# Fitting a nanobody to the FAD-binding domain of an archaeal electron transfer subunit

A phenylalanine on a β-strand marks this site, with a methionine and a proline beside it and a glycine- and tyrosine-bearing loop nearby. The target is the FAD-binding FR-type domain of the electron transfer subunit of probable dihydroorotate dehydrogenase B (NAD(+)) from Methanocaldococcus jannaschii. All structures and binding outcomes here are computed, and none comes from an experiment.

Target sequence: EKPVICRIKEIIEESPTVKTFVVDKDFDFKPGQFAMLWLPGVDEKPFGFSSKNSFSVARVGEFTKKMHELKEGDIIGVRGPYGTYFEP

Starting nanobody (VHH): QVQLVESGGGLAQAGGSLRLSCAASGRLSGIEQMAWFRQPPGKEREFVAAGAWSGDSTYYADSVKGRFTISRDNAKNTVYLQMNSLKPEDTAVYYCAALKSVLGNRHPLDMYWGQGTQVTVSS

Backbone model:
């Protein structure tokens, strides 16, 4: 399964260590699901959704440090939503 | 840390069945769900199935829905993937993964991978 190629539309600095990345594609996720975020040439890691088109990333390691170096207009890959979810 | 060891792979004929196992050990507290991914030859890894660590919630990729079943044995800390009606396109290295959330689902999630087990389906 190929990742969906997304362009970053907006980066919101939530705190000195947390950024929210808003992308140009929507994902129909259910609460509790995750996506695999892919940085070309680097790695792929799981994240929960902050919204249908956004992911919040705390800078805690090598992958997330590289995520924090991204700029508006940069490309990431997204696979998902995956995983179990909360049902009413 | 969480250690995951897959087993049960091998050679099967189209239409046949295999059952994969994933034994989990180490620090298992905080695991929210277990998942299976697979990597076909020359292709990127893709999601197959997930099951909640607690309860009976499951989620399947469309390509395996109705053919594969994820289950678990809590006493053995082992997750299974029952693969029925196998097709040549199911040929891949299958990876078990565990997802932990620390401090109430804060992002990013922690993910632990096994080493993989080869499944080959021939016609």
């Amino acid at each position: 399964e190929k990742p969906v190629i997304c362009r970053i539309k907006e980066i919101i600095e939530e705190s000195p260590t947390v950024k929210t990345f808003v992308v140009d594609k929507d994902f129909d996720f259910k609460p509790g699901q995750f996506a695999m975020l892919w940085l070309p040439g680097v790695d792929e890691k799981p994240f929960g959704f902050s919204s249908k088109n956004s992911f919040s990333v705390a800078r805690v390691g090598e992958f997330t440090k590289k995520m924090h170096e991204l700029k508006e207009g940069d490309i990431i890959g997204v696979r998902g939503p995956y995983g179990t979810y909360f049902e009413p | 840390q969480v250690q995951l060891v897959e087993s049960g792979g091998g050679l099967a004929q189209a239409g046949g069945s295999l059952r994969l196992s994933c034994a989990a050990s180490g620090r298992l507290s905080g695991i929210e769900q277990m998942a299976w991914f697979r990597q076909p030859p020359g292709k990127e890894r893709e999601f197959v199935a997930a099951g909640a660590w607690s309860g009976d919630s499951t989620y399947y990729a469309d390509s395996v829905k109705g053919r594969f079943t994820i289950s678990r044995d809590n006493a053995k800390n082992t997750v299974y993937l029952q693969m029925n009606s196998l097709k040549p396109e199911d040929t891949a290295v299958y990876y078990c993964a565990a997802l932990k959330s620390v401090l109430g689902n804060r992002h990013p999630l922690d993910m632990y991978w096994g080493q993989g087990t080869q499944v080959t389906v021939s016609s």

Numbering runs sequentially along each chain, without an antibody scheme. Initially, the nanobody's Leu99, Leu109 and Met111 in CDR3 gather around target Phe34. Gln33 in CDR1 hydrogen-bonds to target Thr84, while CDR2 and the framework cover the target loop from Tyr82 to Tyr85. Every substitution is made in the nanobody, on the best version so far, called the working design, and is judged against it.

## CDR2 and the target's Thr84 loop

Ala50→Asp, in CDR2, is predicted to bind worse. The alanine methyl rests against target Gly83, and the variant cannot be placed reliably. Such a close approach to the backbone probably leaves little room or water for a carboxylate.

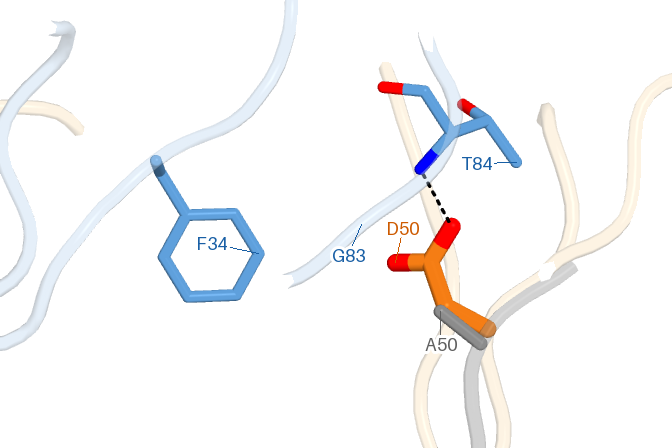
Ala50→Asp near target Phe34, Gly83 and Thr84, with the old side chain gray, the new one orange and target residues blue. The close-ups each come from a single predicted structure, whose polar contacts are dashed; the text counts only contacts that most of the models share.

Ala50→Ser + Leu99→Phe + Leu109→Trp comes out far behind in the prediction. The alanine meets target Gly83, both leucines touch target Phe34, and Leu109 also pairs its backbone with target Pro46. No dependable complex emerges. The larger aromatics may crowd this patch, although their effect cannot be separated from the serine's.

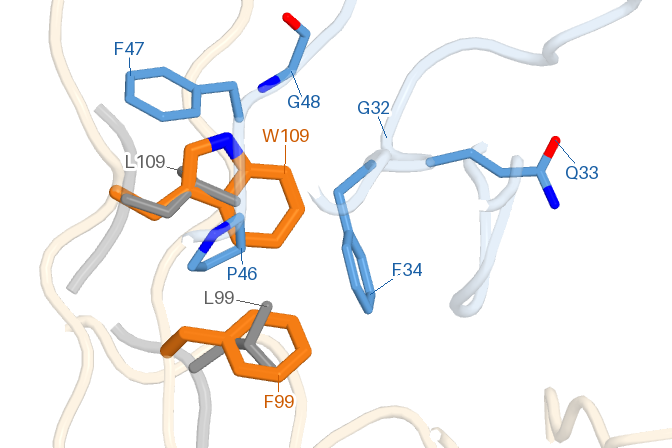
Leu109→Trp and Leu99→Phe beside target Phe34, Pro46 and Phe47.

Ala52→Leu, in CDR2, is favored by the calculation and becomes the working design. Alanine only grazes target Thr84, whereas leucine lies against both Thr84 and Phe86, so the gain plausibly comes from covering more nonpolar surface. Neighbors adjust too: nanobody Gln33 trades its hydrogen bond to the target's Thr84 side chain for one to the Gly32 backbone.

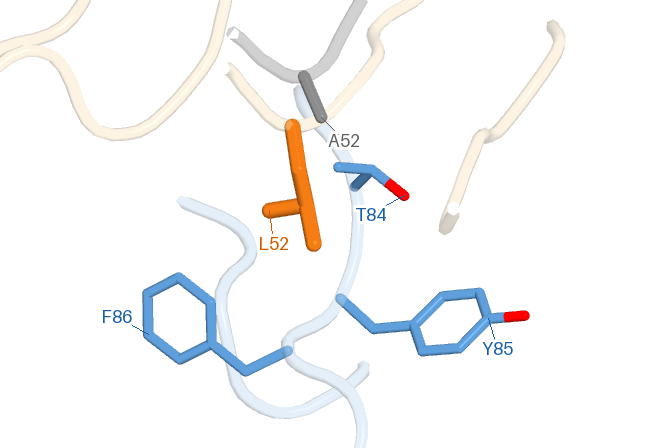
Ala52→Leu with target Thr84, Tyr85 and Phe86.

## The CDRs around target Phe34, Phe47 and Thr84

Ser57→Ala + Arg106→Lys + Pro108→Glu is strongly disfavored. In the working design, Ser57 hydrogen-bonds to target Thr84 and the Tyr85 backbone, Arg106 brushes target Phe47, and Pro108 sits against target Phe47 and Thr64. The variant's placement is uncertain, but losing a hydroxyl and bringing a negative charge beside an aromatic ring could both be costly.

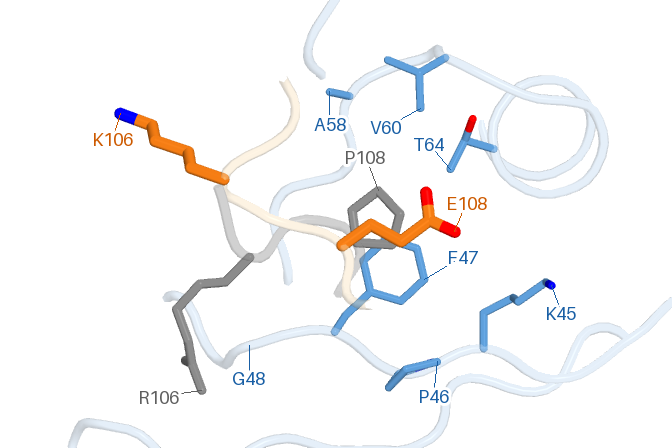
Pro108→Glu and Arg106→Lys near target Phe47, Val60 and Thr64.

Gln33→Asn is predicted to destabilize the complex greatly. The glutamine reaches the backbone of target Gly32 and Thr84, while the asparagine variant finds no convincing fit. The amide is retained on a side chain one methylene shorter, which suggests that reach matters here.

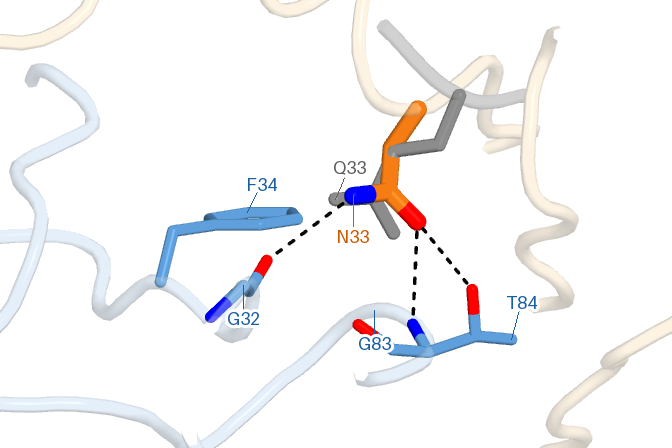
Gln33→Asn among target Gly32, Phe34, Gly83 and Thr84.

With Ala50→Gly + Leu99→Val + Arg106→Ser, predicted binding is far worse. Each side chain shrinks: Ala50 where it meets target Gly83 and Thr84, Leu99 at target Phe34, and Arg106 at the edge of target Phe47. Lost packing is a reasonable guess, though there is no trustworthy structure to confirm it.

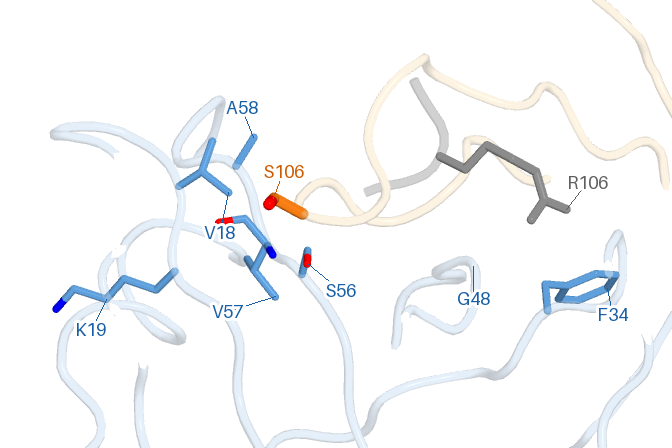
Arg106→Ser, overlaid on the earlier design's pose, near target Gly48, Ser56, Val57 and Ala58.

The calculation puts Ser57→Thr + Tyr59→Gly + Leu99→Asp far behind. The design removes the ring covering target Gly83 and Thr84, adds a branch to a hydrogen-bonding serine, and puts a charge where leucine meets target Phe34. Its binding mode is unresolved. Burying aspartate is usually expensive, but any of these changes could contribute.

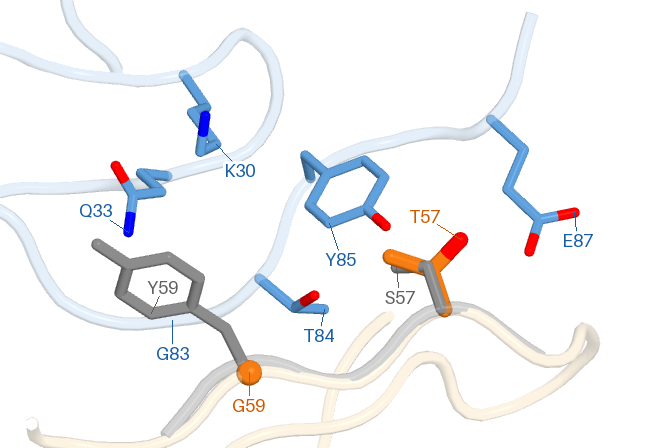
Ser57→Thr and Tyr59→Gly, overlaid on the earlier design's pose, with target Gly83, Thr84 and Tyr85.

Leu52→Thr + Arg106→Ile + Leu109→Tyr is heavily disfavored by the calculation. Leu52 spans target Thr84 and Phe86, Leu109 nestles among target Phe34, Pro46 and Phe47, and Arg106 has only a glancing contact. The replacements cannot be located with confidence. Tyrosine may be too bulky, and threonine may give up the reach that leucine supplies.

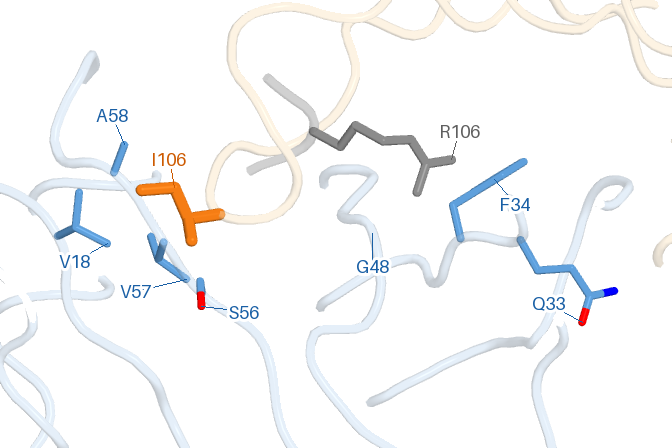
Arg106→Ile, overlaid on the earlier design's pose, near target Phe34, Gly48 and Ala58.

## The CDR2 rim and the hydrophobic face of CDR3

Ser57→Arg + Asp110→Ser is predicted to bind much worse. The small Ser57 hydrogen-bonds to the target loop at Thr84 and Tyr85, while Asp110 has no consistent partner at this stage. The variant has no clear docking position. Arginine may not fit so close to the loop, although removing the aspartate could matter too.

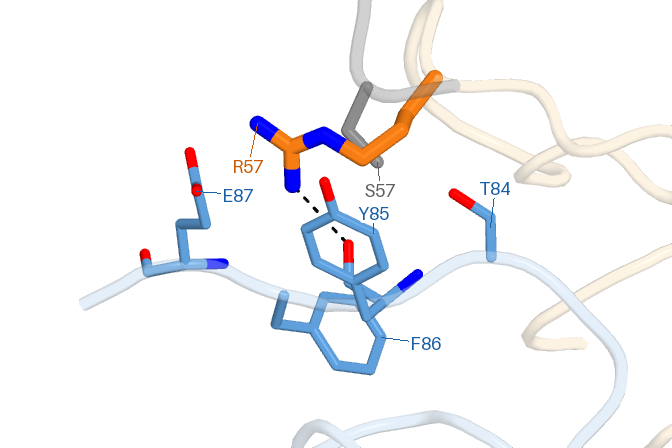
Ser57→Arg alongside target Thr84, Tyr85, Phe86 and Glu87.

Asp56→Tyr + Tyr59→His + Leu109→Gln falls far behind in the prediction. Asp56 has no lasting target contact, Tyr59 covers target Gly83 and Thr84, and Leu109 occupies the patch around target Pro46. A polar amide seems a poor match for that patch, but with no reliable model the cause stays open.

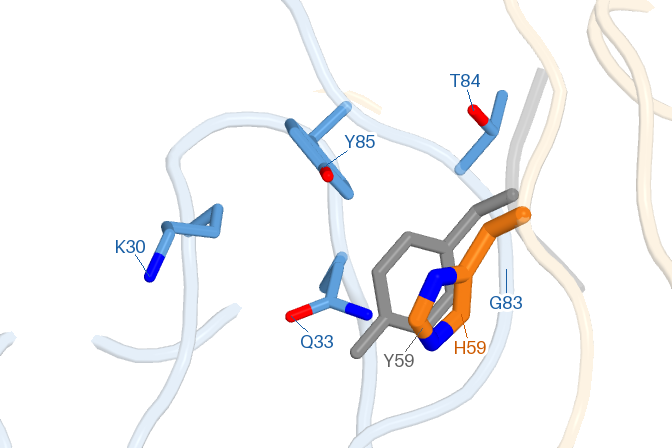
Tyr59→His near target Gly83, Thr84 and Tyr85.

Leu109→Ile is disfavored by the calculation. Both isomers touch target Phe34, Pro46 and Phe47, and both keep the backbone hydrogen bond with Pro46. The contacts do not explain the difference, though branching closer to the backbone might make the fit less comfortable.

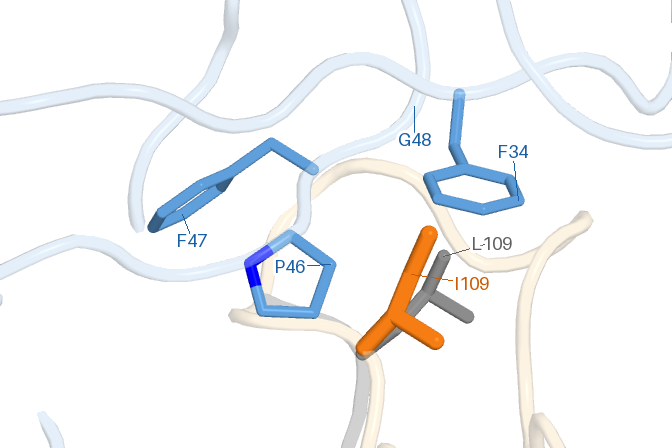
Leu109→Ile with target Phe34, Pro46, Phe47 and Gly48.

Leu99→Ile + Met111→Gln is predicted to destabilize the complex severely. Both original residues lean on target Phe34, and Met111 also reaches target Pro46. No credible arrangement is found for the pair. Isoleucine preserves hydrophobic character, so the polar glutamine is the likelier problem, though this design does not isolate it.

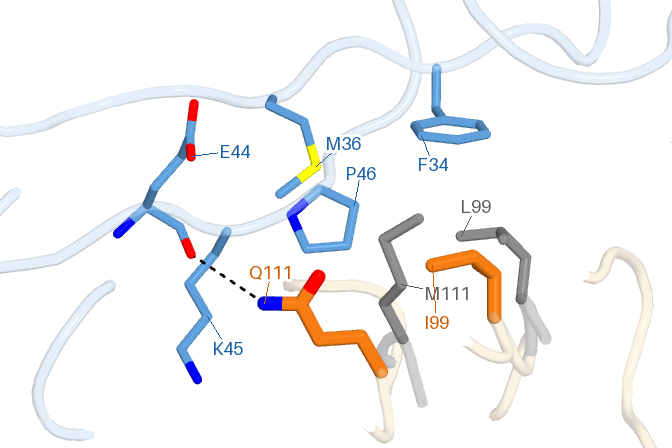
Met111→Gln and Leu99→Ile beside target Phe34, Met36 and Pro46.

Asp56→Tyr alone comes out far behind in the prediction. The aspartate has no steady partner and the variant cannot be positioned reliably, so contacts offer no explanation. This substitution could therefore account for the earlier loss alongside Tyr59→His and Leu109→Gln, which weakens the case against those two.

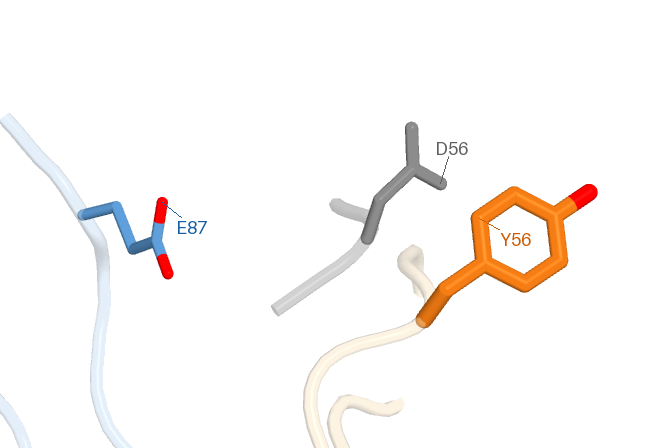
Asp56→Tyr with target Glu87.

## CDR3 along the target strands, CDR2 at the loop

Tyr59→Thr + His107→Thr + Pro108→Gln is predicted to bind better and is carried forward. His107 only skims target Phe47 and Ala58, whereas Thr107 lies along the target strand from Ser56 to Ala58 and pairs backbones with Ala58. Gln108 meets target Ala58 and Val60 in place of the proline's partners, Phe47 and Thr64, and Thr59 hydrogen-bonds to target Thr84. Together, these gains may outweigh nanobody Leu109 losing its contact with target Phe34 and its backbone bond to Pro46.

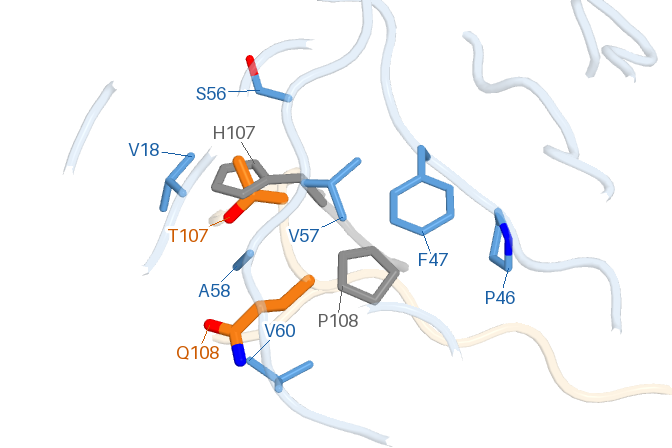
His107→Thr and Pro108→Gln with target Phe47, Ser56, Val57, Ala58 and Val60.

Leu52→Ala + Met111→Ile comes out ahead in the prediction, giving a new working design. Ile111 keeps the methionine's contacts with target Met36 and Pro46 but leaves Phe34. Ala52 gives up target Phe86 and scarcely reaches Thr84. Meanwhile, nanobody Gln33 regains target Phe34 and its hydrogen bond to the Thr84 side chain. Since both substituted positions lose contacts, the benefit may lie in how their neighbors settle.

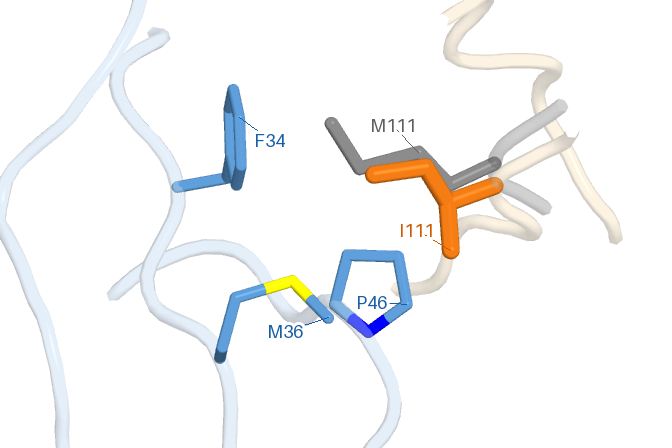
Met111→Ile beside target Phe34, Met36 and Pro46.

The calculation strongly disfavors Leu109→Met + Asp110→Trp + Ile111→Val. In the working design, Leu109 again touches target Phe34 and bonds to the Pro46 backbone, Asp110 lies at the fringe of target Lys45, and Ile111 covers target Met36 and Pro46. The variant has no well-defined fit. Inserting a large indole while reshaping both flanking side chains may disrupt this whole stretch.

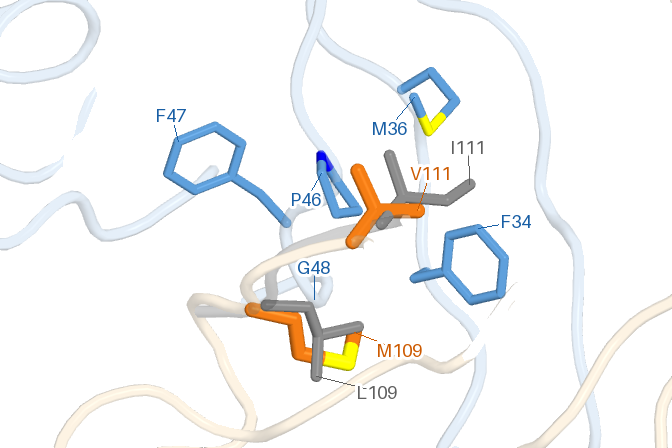
Leu109→Met and Ile111→Val near target Phe34, Met36, Pro46 and Phe47.

For Gln33→Asn + Arg106→Pro + Gln108→Asn, predicted binding is much worse. By now Arg106 is closely engaged: it hydrogen-bonds to target Gly32 and Thr84, rests against Phe86 and pairs backbones with Gly48. Gln108 bonds to the backbone of target Ala58. Proline lacks both arginine's reach and a backbone NH, but the variant's contacts cannot be read reliably, and Gln33→Asn is already strongly disfavored alone.

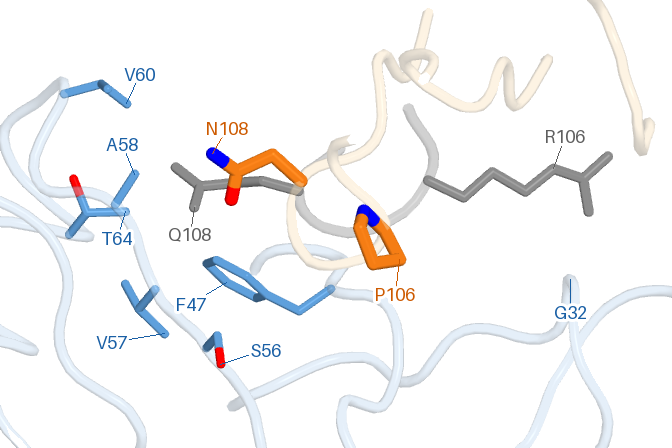
Gln108→Asn and Arg106→Pro with target Gly32, Phe47 and Ala58.

Gly55→Asp + Thr59→Tyr + Leu99→Ile is predicted to stabilize the complex, and all three substitutions are kept. The restored tyrosine exchanges threonine's hydrogen bond to target Gly83 for broad contact from Tyr82 through Tyr85. Ile99 stays on target Phe34 but leaves Pro46, and position 55 has no regular partner before or after. Nanobody Arg45 gains a backbone hydrogen bond to target Arg79 as nanobody Glu44 loses its salt bridge there. The tyrosine's coverage is a plausible source of the gain, though it is not tested alone.

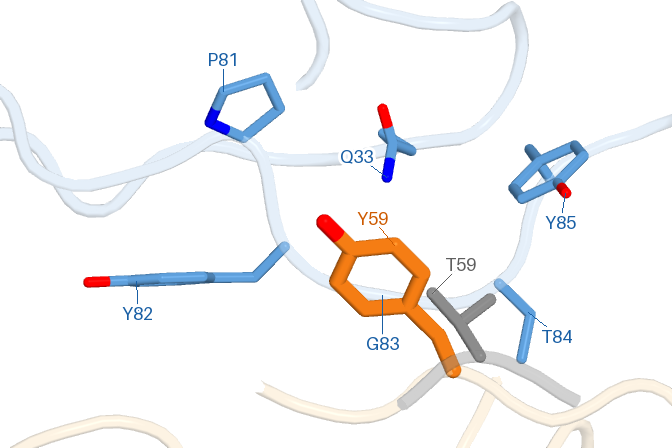
Thr59→Tyr along target Tyr82, Gly83, Thr84 and Tyr85.

Arg106→Tyr + Thr107→Val + Leu109→Pro lands far behind in the prediction. Of the arginine's target partners, Tyr106 retains only Phe86, losing the hydrogen bonds to Gly32, Gly48 and Thr84. Pro109 touches target Pro46 but no longer Phe34 or Phe47. Val107 preserves the backbone bond that threonine now makes with target Gly48, so the other two substitutions look more responsible.

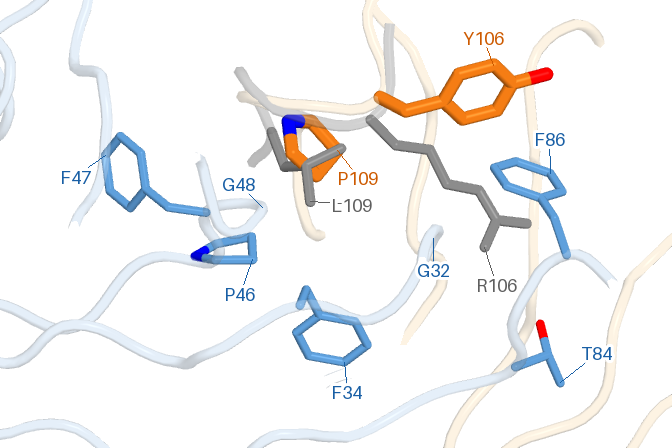
Arg106→Tyr and Leu109→Pro among target Gly32, Phe34, Pro46, Thr84 and Phe86.

## The whole interface

The best design overall carries Gly55→Asp + Leu99→Ile + His107→Thr + Pro108→Gln + Met111→Ile relative to the start. It is predicted to bind far better than the starting nanobody, and its interface is modelled with confidence.

Final sequence: QVQLVESGGGLAQAGGSLRLSCAASGRLSGIEQMAWFRQPPGKEREFVAAGAWSDDSTYYADSVKGRFTISRDNAKNTVYLQMNSLKPEDTAVYYCAAIKSVLGNRTQLDIYWGQGTQVTVSS

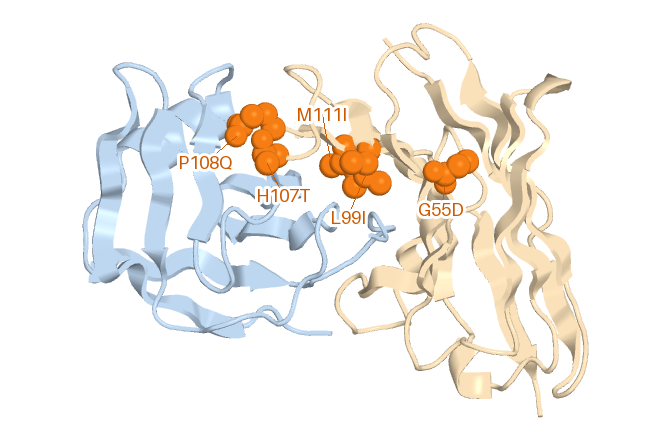
The final complex, with the target pale blue, the nanobody pale orange and side chains that differ from the start as orange spheres.

Over the target's Phe34, Met36 and Pro46, the predictions favor medium-sized aliphatic side chains: nanobody Ile99, Leu109 and Ile111. Shape matters as well as hydrophobicity, since even isoleucine is disfavored at 109. Beside this patch, nanobody Asp110 forms a salt bridge with target Lys45.

At the target's Thr84 loop, they favor a nanobody with glutamine's full reach at 33, small residues at 50 and 57, and tyrosine at 59, although threonine also appears there in favored designs. Alanine or leucine can serve at 52, depending on the surroundings. In CDR3, they favor a long hydrogen-bond donor in Arg106, followed by Thr107 and Gln108, which engage the backbone of the target's strands.

The clearest nanobody substitutions to avoid, each disfavored on its own, are Gln33→Asn, Ala50→Asp, Asp56→Tyr and Leu109→Ile. The predictions also lean against aromatic, polar or charged residues at 99, 109 and 111, and against replacing Arg106, though that evidence comes from combined substitutions.